# Substitutions in a minibinder against a PucR helix-turn-helix protein

The target is a PucR C-terminal helix-turn-helix domain-containing protein from Pseudonocardia.

Target sequence: MLLALLGHERLGGFADAVLGPCDADPRGPELLRAVAAFVEHNGHWEATATALGVHRHTVRNRITAAEQVSGRRLSAAQDRHELWLALQARDLGRAGTDGVSPGGNGADRL

Starting binder: SVEKRLEKYPNMPKIMKELLEELPNEELVFLILTFHEENDKAVEKIQKGEKVSDKEKKRQKKIKKRIQKLLKEILNQ

The predicted pose of the binder on its target:
Amino acid sequence: MLLALLGHERLGGFADAVLGPCDADPRGPELLRAVAAFVEHNGHWEATATALGVHRHTVRNRITAAEQVSGRRLSAAQDRHELWLALQARDLGRAGTDGVSPGGNGADRL
Amino acid sequence: SVEKRLEKYPNMPKIMKELLEELPNEELVFLILTFHEENDKAVEKIQKGEKVSDKEKKRQKKIKKRIQKLLKEILNQ
Repeated sequence: MLLALLGHERLGGFADAVLGPCDADPRGPELLRAVAAFVEHNGHWEATATALGVHRHTVRNRITAAEQVSGRRLSAAQDRHELWLALQARDLGRAGTDGVSPGGNGADRL
Repeated sequence: SVEKRLEKYPNMPKIMKELLEELPNEELVFLILTFHEENDKAVEKIQKGEKVSDKEKKRQKKIKKRIQKLLKEILNQ
């Protein structure tokens, strides 16, 4: 139990450190969706564009912006792997949190 | 020991190395390192003009699924 709590905290901190620059950008959700699709499709531009339902040039613009904001190079496999892991940790951590609290997604807090 | 293994990966991002040194789950650390190695190997093949085989792609999918399972267990506990 204690080791699982340490692992949870470390994974959350990792995801925040990696994804935080995108969170701070007004375009963050759009950029992170593009990054998620891009890493899922191993940096393949056409497959990413199809998955997102946008033109290839839109994907390129969003990936370029995400690289500038995050300081990562999405042409580099190690940076894609880091981003993939951070996105997994965030998505799986949020799913568990959302299941505990009805207001966790913030629908009524504003 | 994890610090020793990380010496083999000088190009791994610093934040990722720090995570791997701190994670208590040894199987998860091993799978993340294995996935990192497979990605580096795949990039090297593509730069040489070689294809990544279907067998290699299946292995990467299996490793990803194992990582996701362990993350789910840690994060939903």

All structures and binding effects here are computed predictions, not experimental measurements.

## K72W and I74R

In binder helix 4, Lys72 grazes the target's Leu92, and Ile74 packs against its Gly7, His8 and Leu11. What would you expect K72W with I74R to do to binding?

Weaken it, the prediction says. The binder shifts, and Trp72 meets target Leu92 and residues 99–102, but Arg74 only brushes Ala4. Losing the isoleucine's packing may outweigh the tryptophan's gains.

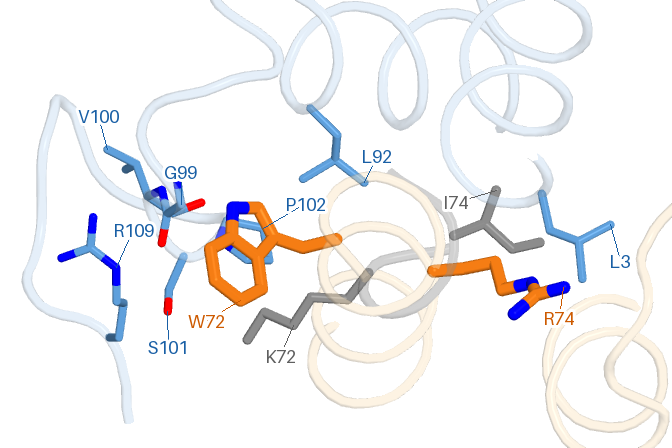
K72W and I74R with target Leu3, Leu92 and residues 99–102; close-ups show old side chains in gray, new ones in orange and target residues in blue. Each close-up shows one of several predicted models, with close polar atoms joined by dashes; the discussion ignores those that don't recur across predictions.

## N76T

Near the binder's C-terminus, Asn76 lightly touches target Leu92 and Gly96. Does N76T leave affinity intact?

Yes, predicted affinity is about the same, and the starting design remains the running best. Thr76 packs on Leu92 while binder Leu71 lets go of it, perhaps an even trade.

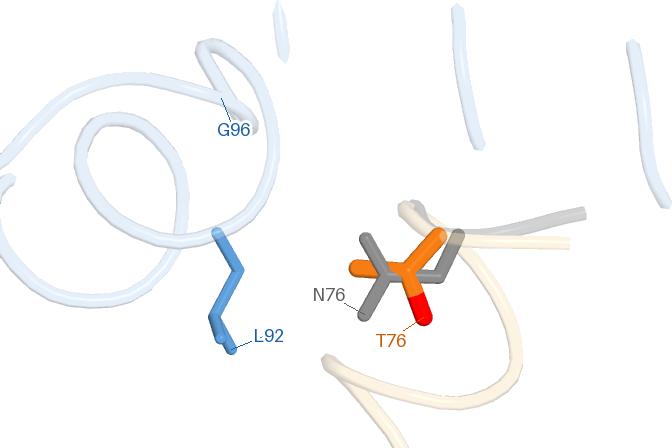
N76T with target Leu92 and Gly96.

## L75I

Binder Leu75, in helix 4, packs against target His8, Leu11, Ala89, Leu92 and Gly93, and makes a backbone hydrogen bond to His8. Does L75I hurt binding?

Yes, predicted binding suffers badly. Ile75 keeps most of these neighbors but loses Leu11 and the hydrogen bond. Isoleucine is just as hydrophobic, but it branches next to the backbone, a shape that probably fits poorly here.

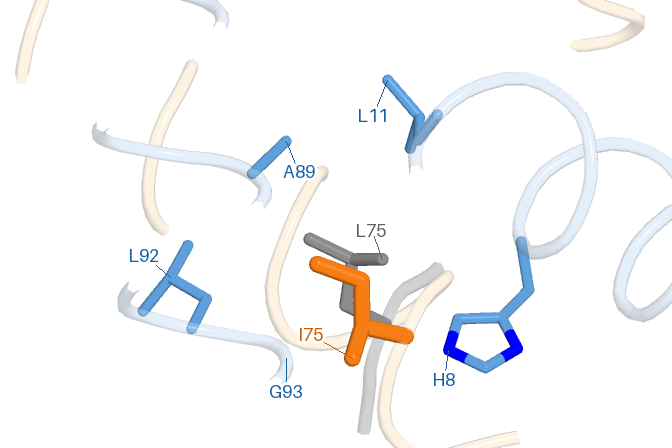
L75I with target His8, Leu11, Ala89, Leu92 and Gly93.

## I32L and L75V

Ile32, in binder helix 3, rests on target Leu85, while Leu75 sits among His8, Leu11 and their neighbors. Would I32L with L75V be worth keeping?

No, modelled binding declines sharply. Leu32 still meets Leu85, but Val75 retains only His8 and Leu92. Valine is shorter and branches like isoleucine, making it the likelier cause, though I32L may contribute.

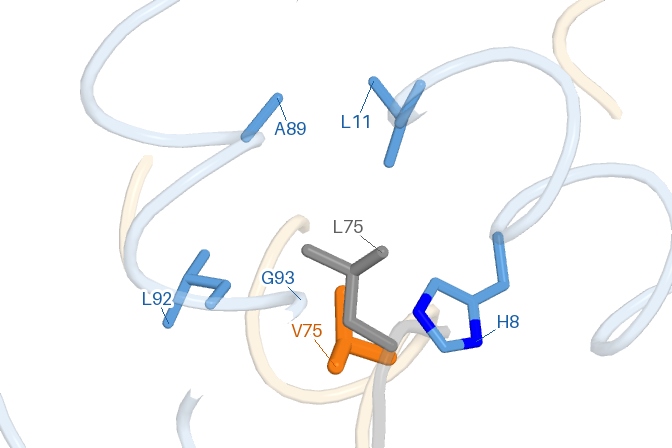
L75V with target His8, Leu11, Ala89, Leu92 and Gly93.

## I74K

Binder Ile74 lies against the target's helical Gly7, His8 and Leu11. What should I74K do to binding?

It is predicted to weaken it greatly. No reliable bound arrangement emerges, so new contacts cannot be described. A charged, flexible side chain probably suits this largely nonpolar patch poorly.

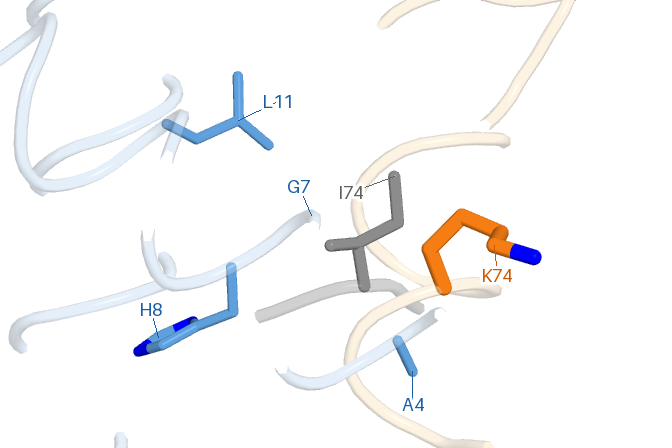
I74K with target Ala4, Gly7, His8 and Leu11.

## M16K and L75Q

Met16, in binder helix 2, packs on target Glu82, and Leu75 spans His8 to Leu92. Does affinity survive M16K with L75Q?

Yes, computed affinity barely moves, and neither substitution is carried forward. Gln75 keeps only His8, but the binder repositions: Lys16 hydrogen-bonds to target His81, and binder Asp40 forms a salt bridge with target Arg80. These polar contacts may offset the lost packing.

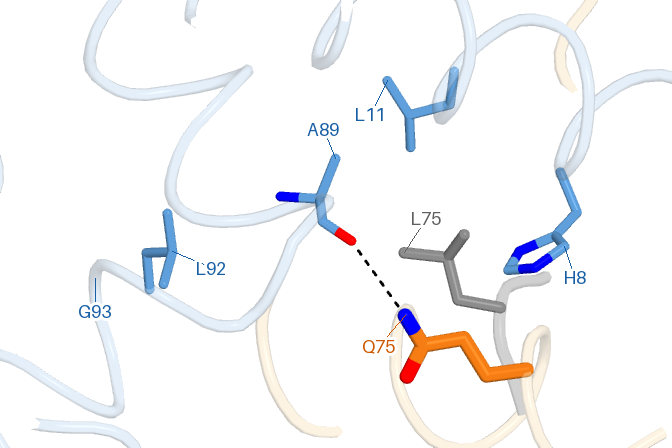
L75Q with target His8, Leu11, Ala89, Leu92 and Gly93.

## I32M and K72M

Binder Ile32 sits on target Leu85, and Lys72 just reaches target Leu92. Do I32M and K72M together harm binding?

Yes, the predicted loss is large. Met32 still packs on Leu85 and Met72 now packs on Leu92, so the contacts do not explain it.

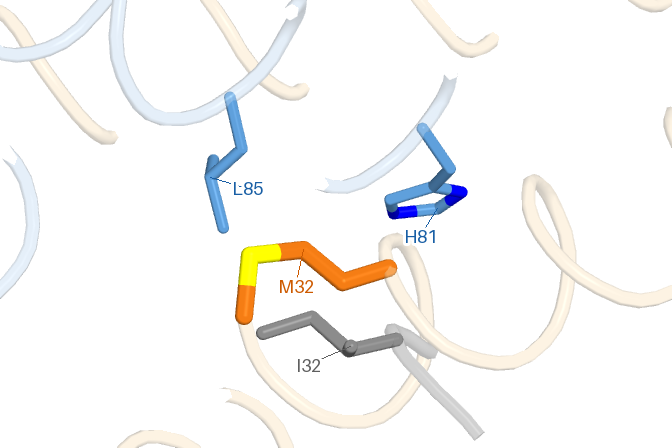
I32M with target His81 and Leu85.

## P13S and N39R

Pro13, in the loop before binder helix 2, packs on target Gln78 and Glu82. Asn39, in helix 3, grazes target His81. Would P13S with N39R be worth adopting?

Yes, predicted binding improves, and this variant becomes the running best. Ser13 hydrogen-bonds to Glu82 through both backbone and side chain, which proline, lacking an amide hydrogen and a hydroxyl, cannot do. Arg39 lies near the like-charged target Arg80, although later models show it bonding to the target's backbone. Either substitution could supply the gain.

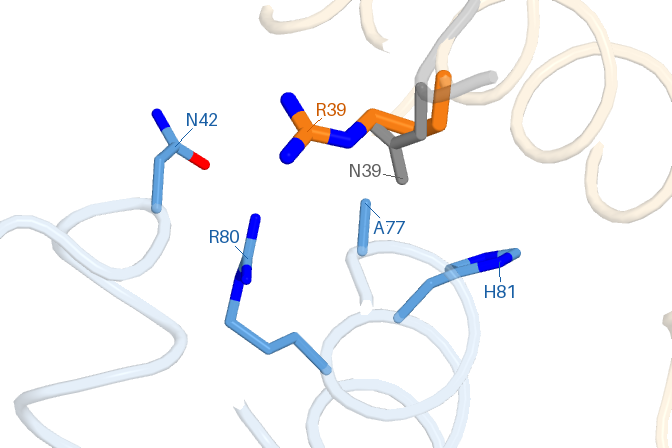
N39R with target Asn42, Ala77, Arg80 and His81.

## S13F

Binder Ser13 now hydrogen-bonds to target Glu82. What would you expect from S13F?

Weaker binding, by the prediction. Phe13 finds no lasting partner, and binder Met16 loses target Phe14, Glu82 and Leu85. A bulky ring without a hydroxyl probably unsettles this edge of the interface.

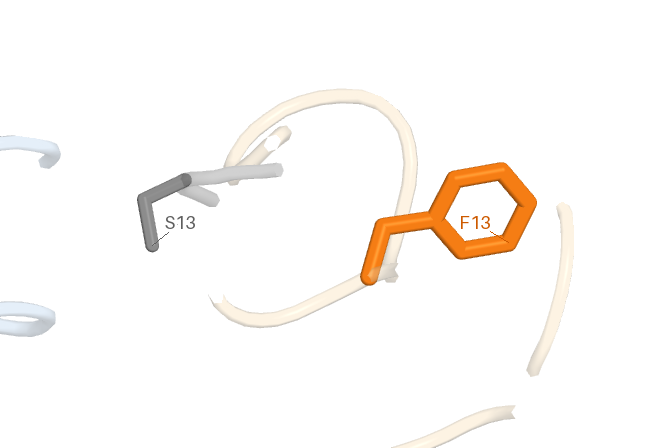
S13F, with the old binder laid onto the new pose.

## E22D and L75D

Glu22, in binder helix 2, forms a salt bridge with target Arg10, and Leu75 occupies its mostly nonpolar site. Do E22D and L75D leave affinity intact?

No, predicted affinity drops. Asp22 preserves the salt bridge, whereas Asp75 only skims target His8 and Leu92. The lost packing, with a charge in its place, is the likelier cause.

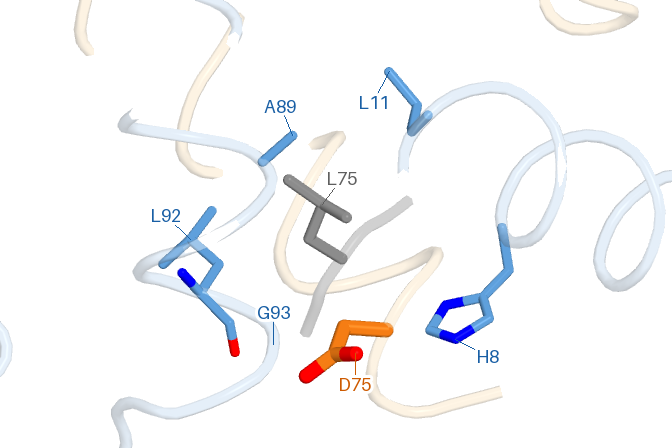
L75D with target His8, Leu11, Ala89, Leu92 and Gly93.

## M16Y

In the running best, binder Met16 packs against target Phe14, Glu82 and Leu85. Does M16Y hurt binding?

No, it is predicted to help, and it joins P13S and N39R in the running best. Tyr16 touches the same residues, so the contacts alone do not explain the gain. A broad, rigid ring may cover this surface better than flexible methionine.

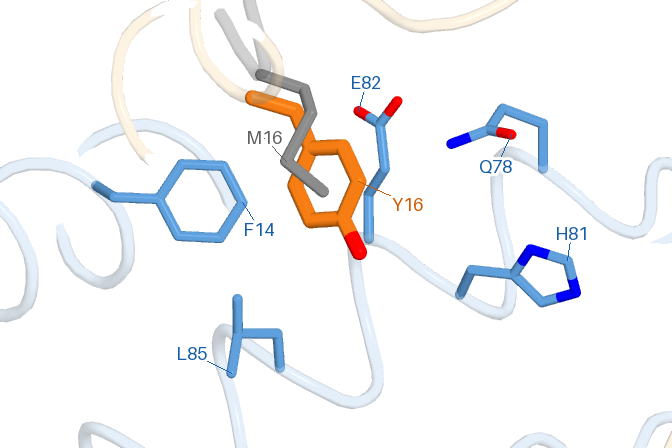
M16Y with target Phe14, Gln78, His81, Glu82 and Leu85.

## V29I and F30D

Val29 and Phe30, in binder helix 3, make no consistent contact with the target. Would V29I with F30D be worth keeping?

No, modelled binding declines. Neither new residue engages the target, yet the binder shifts and its Ser13 loses the bonds to target Glu82. The effect presumably passes through the binder's own structure.

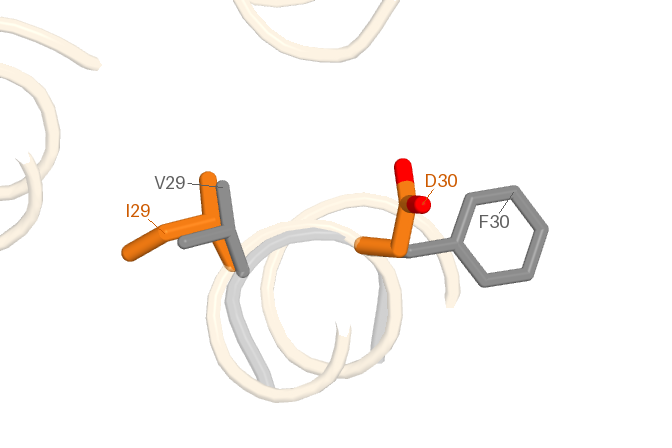
V29I and F30D, with the old binder laid onto the new pose.

## F30D

This variant keeps binder Val29 and changes only Phe30, which lies off the interface. What should F30D alone do to binding?

Weaken it, according to the prediction, so V29I is not needed for a loss. The binder again shifts, parting its Ser13 from target Glu82 and its Tyr16 from target Phe14. Phe30 may support the fold that positions them.

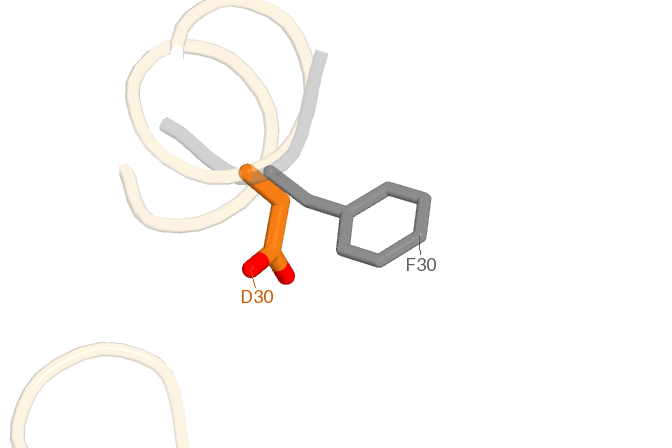
F30D, with the old binder laid onto the new pose.

## M12Q and Y16W

The binder's loop residue Met12 brushes target Gln78 and Glu82, while Tyr16 covers target Phe14, Glu82 and Leu85. Is affinity preserved with M12Q and Y16W?

Yes, predicted affinity is essentially unchanged, and the running best stands. Gln12 stays peripheral, and Trp16 adds target His81 to the tyrosine's partners. The site seems to have room for a larger ring, with no evident benefit in this pairing.

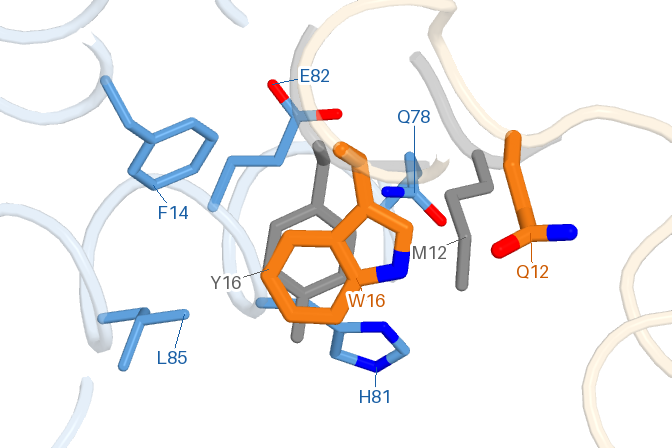
M12Q and Y16W with target Phe14, Gln78, His81, Glu82 and Leu85.

## I63L

Ile63, in binder helix 4, has no regular partner on the target. Does I63L hurt binding?

Yes, computed binding suffers greatly. Leu63 also stays off the target, but binder Leu23 loses target Leu11, Pro24 loses Leu3, and Arg39 loses its backbone bond to Asn42. The different branching may disturb how the binder's helices pack together.

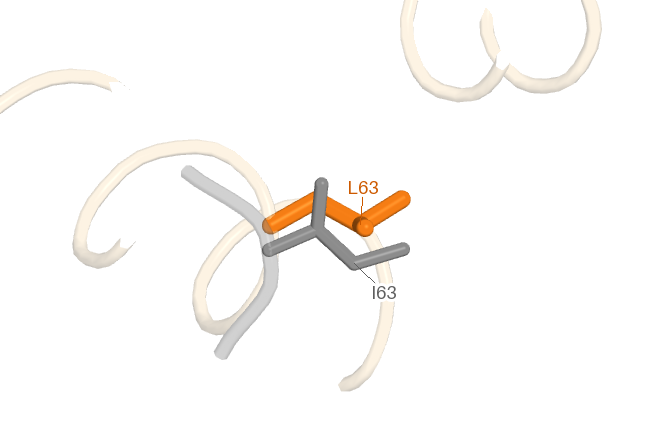
Close-up of I63L.

## L70Y

Leu70, also in binder helix 4, makes no sustained target contact. Would L70Y be worth adopting?

Not especially; predicted binding barely changes, so leucine stays. Tyr70 does not engage the target either, and the binder apparently accommodates the ring without altering the interface.

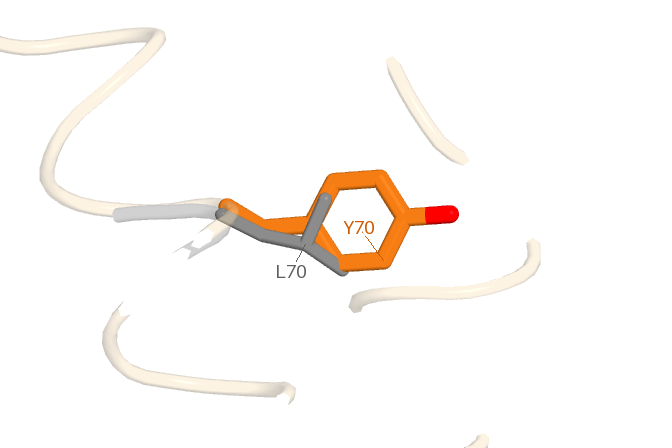
Close-up of L70Y.

## L20W and R39S

Leu20, in binder helix 2, grazes target Leu85. Binder Arg39 here hydrogen-bonds to the backbone of target Val39 and Glu40, and both packs on and bonds to Asn42. What would you expect L20W with R39S to do?

Lower the predicted affinity. Trp20 makes no lasting contact, and Ser39 only brushes Asn42. Serine is probably too short to replace arginine's bonds, though the tryptophan may share responsibility.

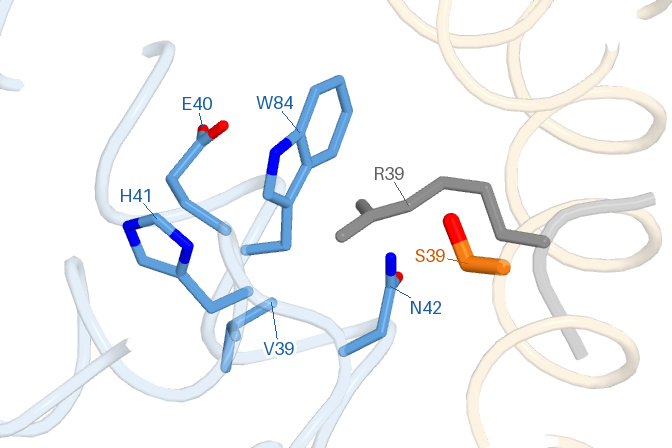
R39S with target Val39, Glu40, His41, Asn42 and Trp84.

## I74N

Binder Ile74 still packs on target Gly7, His8 and Leu11. Does I74N leave affinity intact?

No, predicted affinity falls steeply. Asn74 merely grazes target Ala4, and binder Leu23 loses target Leu11. Since neutral asparagine fares poorly, as lysine and arginine do, lost hydrophobic packing is a better common explanation than charge.

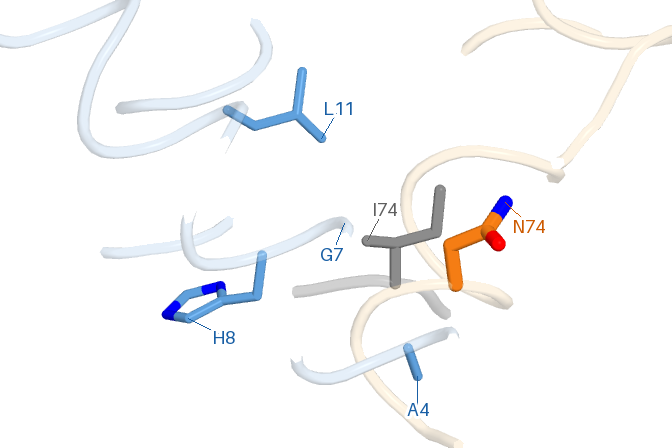
I74N with target Ala4, Gly7, His8 and Leu11.

## The final design

The best design overall carries P13S, M16Y and N39R. It is predicted to bind far better than the starting design, with a confidently modelled interface.

Final binder: SVEKRLEKYPNMSKIYKELLEELPNEELVFLILTFHEERDKAVEKIQKGEKVSDKEKKRQKKIKKRIQKLLKEILNQ

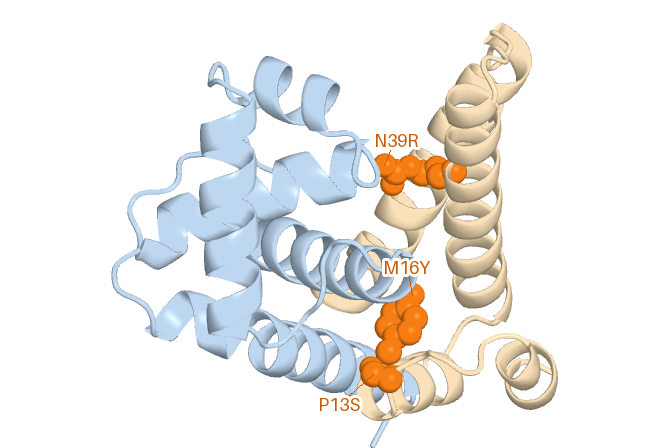
The final complex, with the target in pale blue, the binder in pale orange and side chains that differ from the start as orange spheres.

## What this target wants from a binder

The predictions favor hydrophobic side chains on binder helix 4: Leu71, Ile74 and Leu75 cover the target surface around His8, Leu11 and Leu92. Binder Leu19 adds packing on target Leu11 and Phe14, Ile32 on Leu85, and Phe35 and Ile67 on Trp84. At binder position 16, they favor an aromatic ring against target Phe14, Glu82 and Leu85.

Around this packing, the favored design places polar partners: a small hydrogen-bond donor at 13 for target Glu82, an acid at 22 for Arg10, and a long arginine at 39 for the backbone of Val39 and Glu40. Ser13 and Arg39 arrive together, so their separate shares of the gain are uncertain.

The predictions argue against polar or charged residues at binder position 74, phenylalanine at 13, and isoleucine at 75. Valine and aspartate at 75 also appear in poorer variants, while glutamine is tolerated alongside M16K in a shifted pose. Finally, they favor keeping Phe30 and Ile63, which seem to shape the interface without touching the target.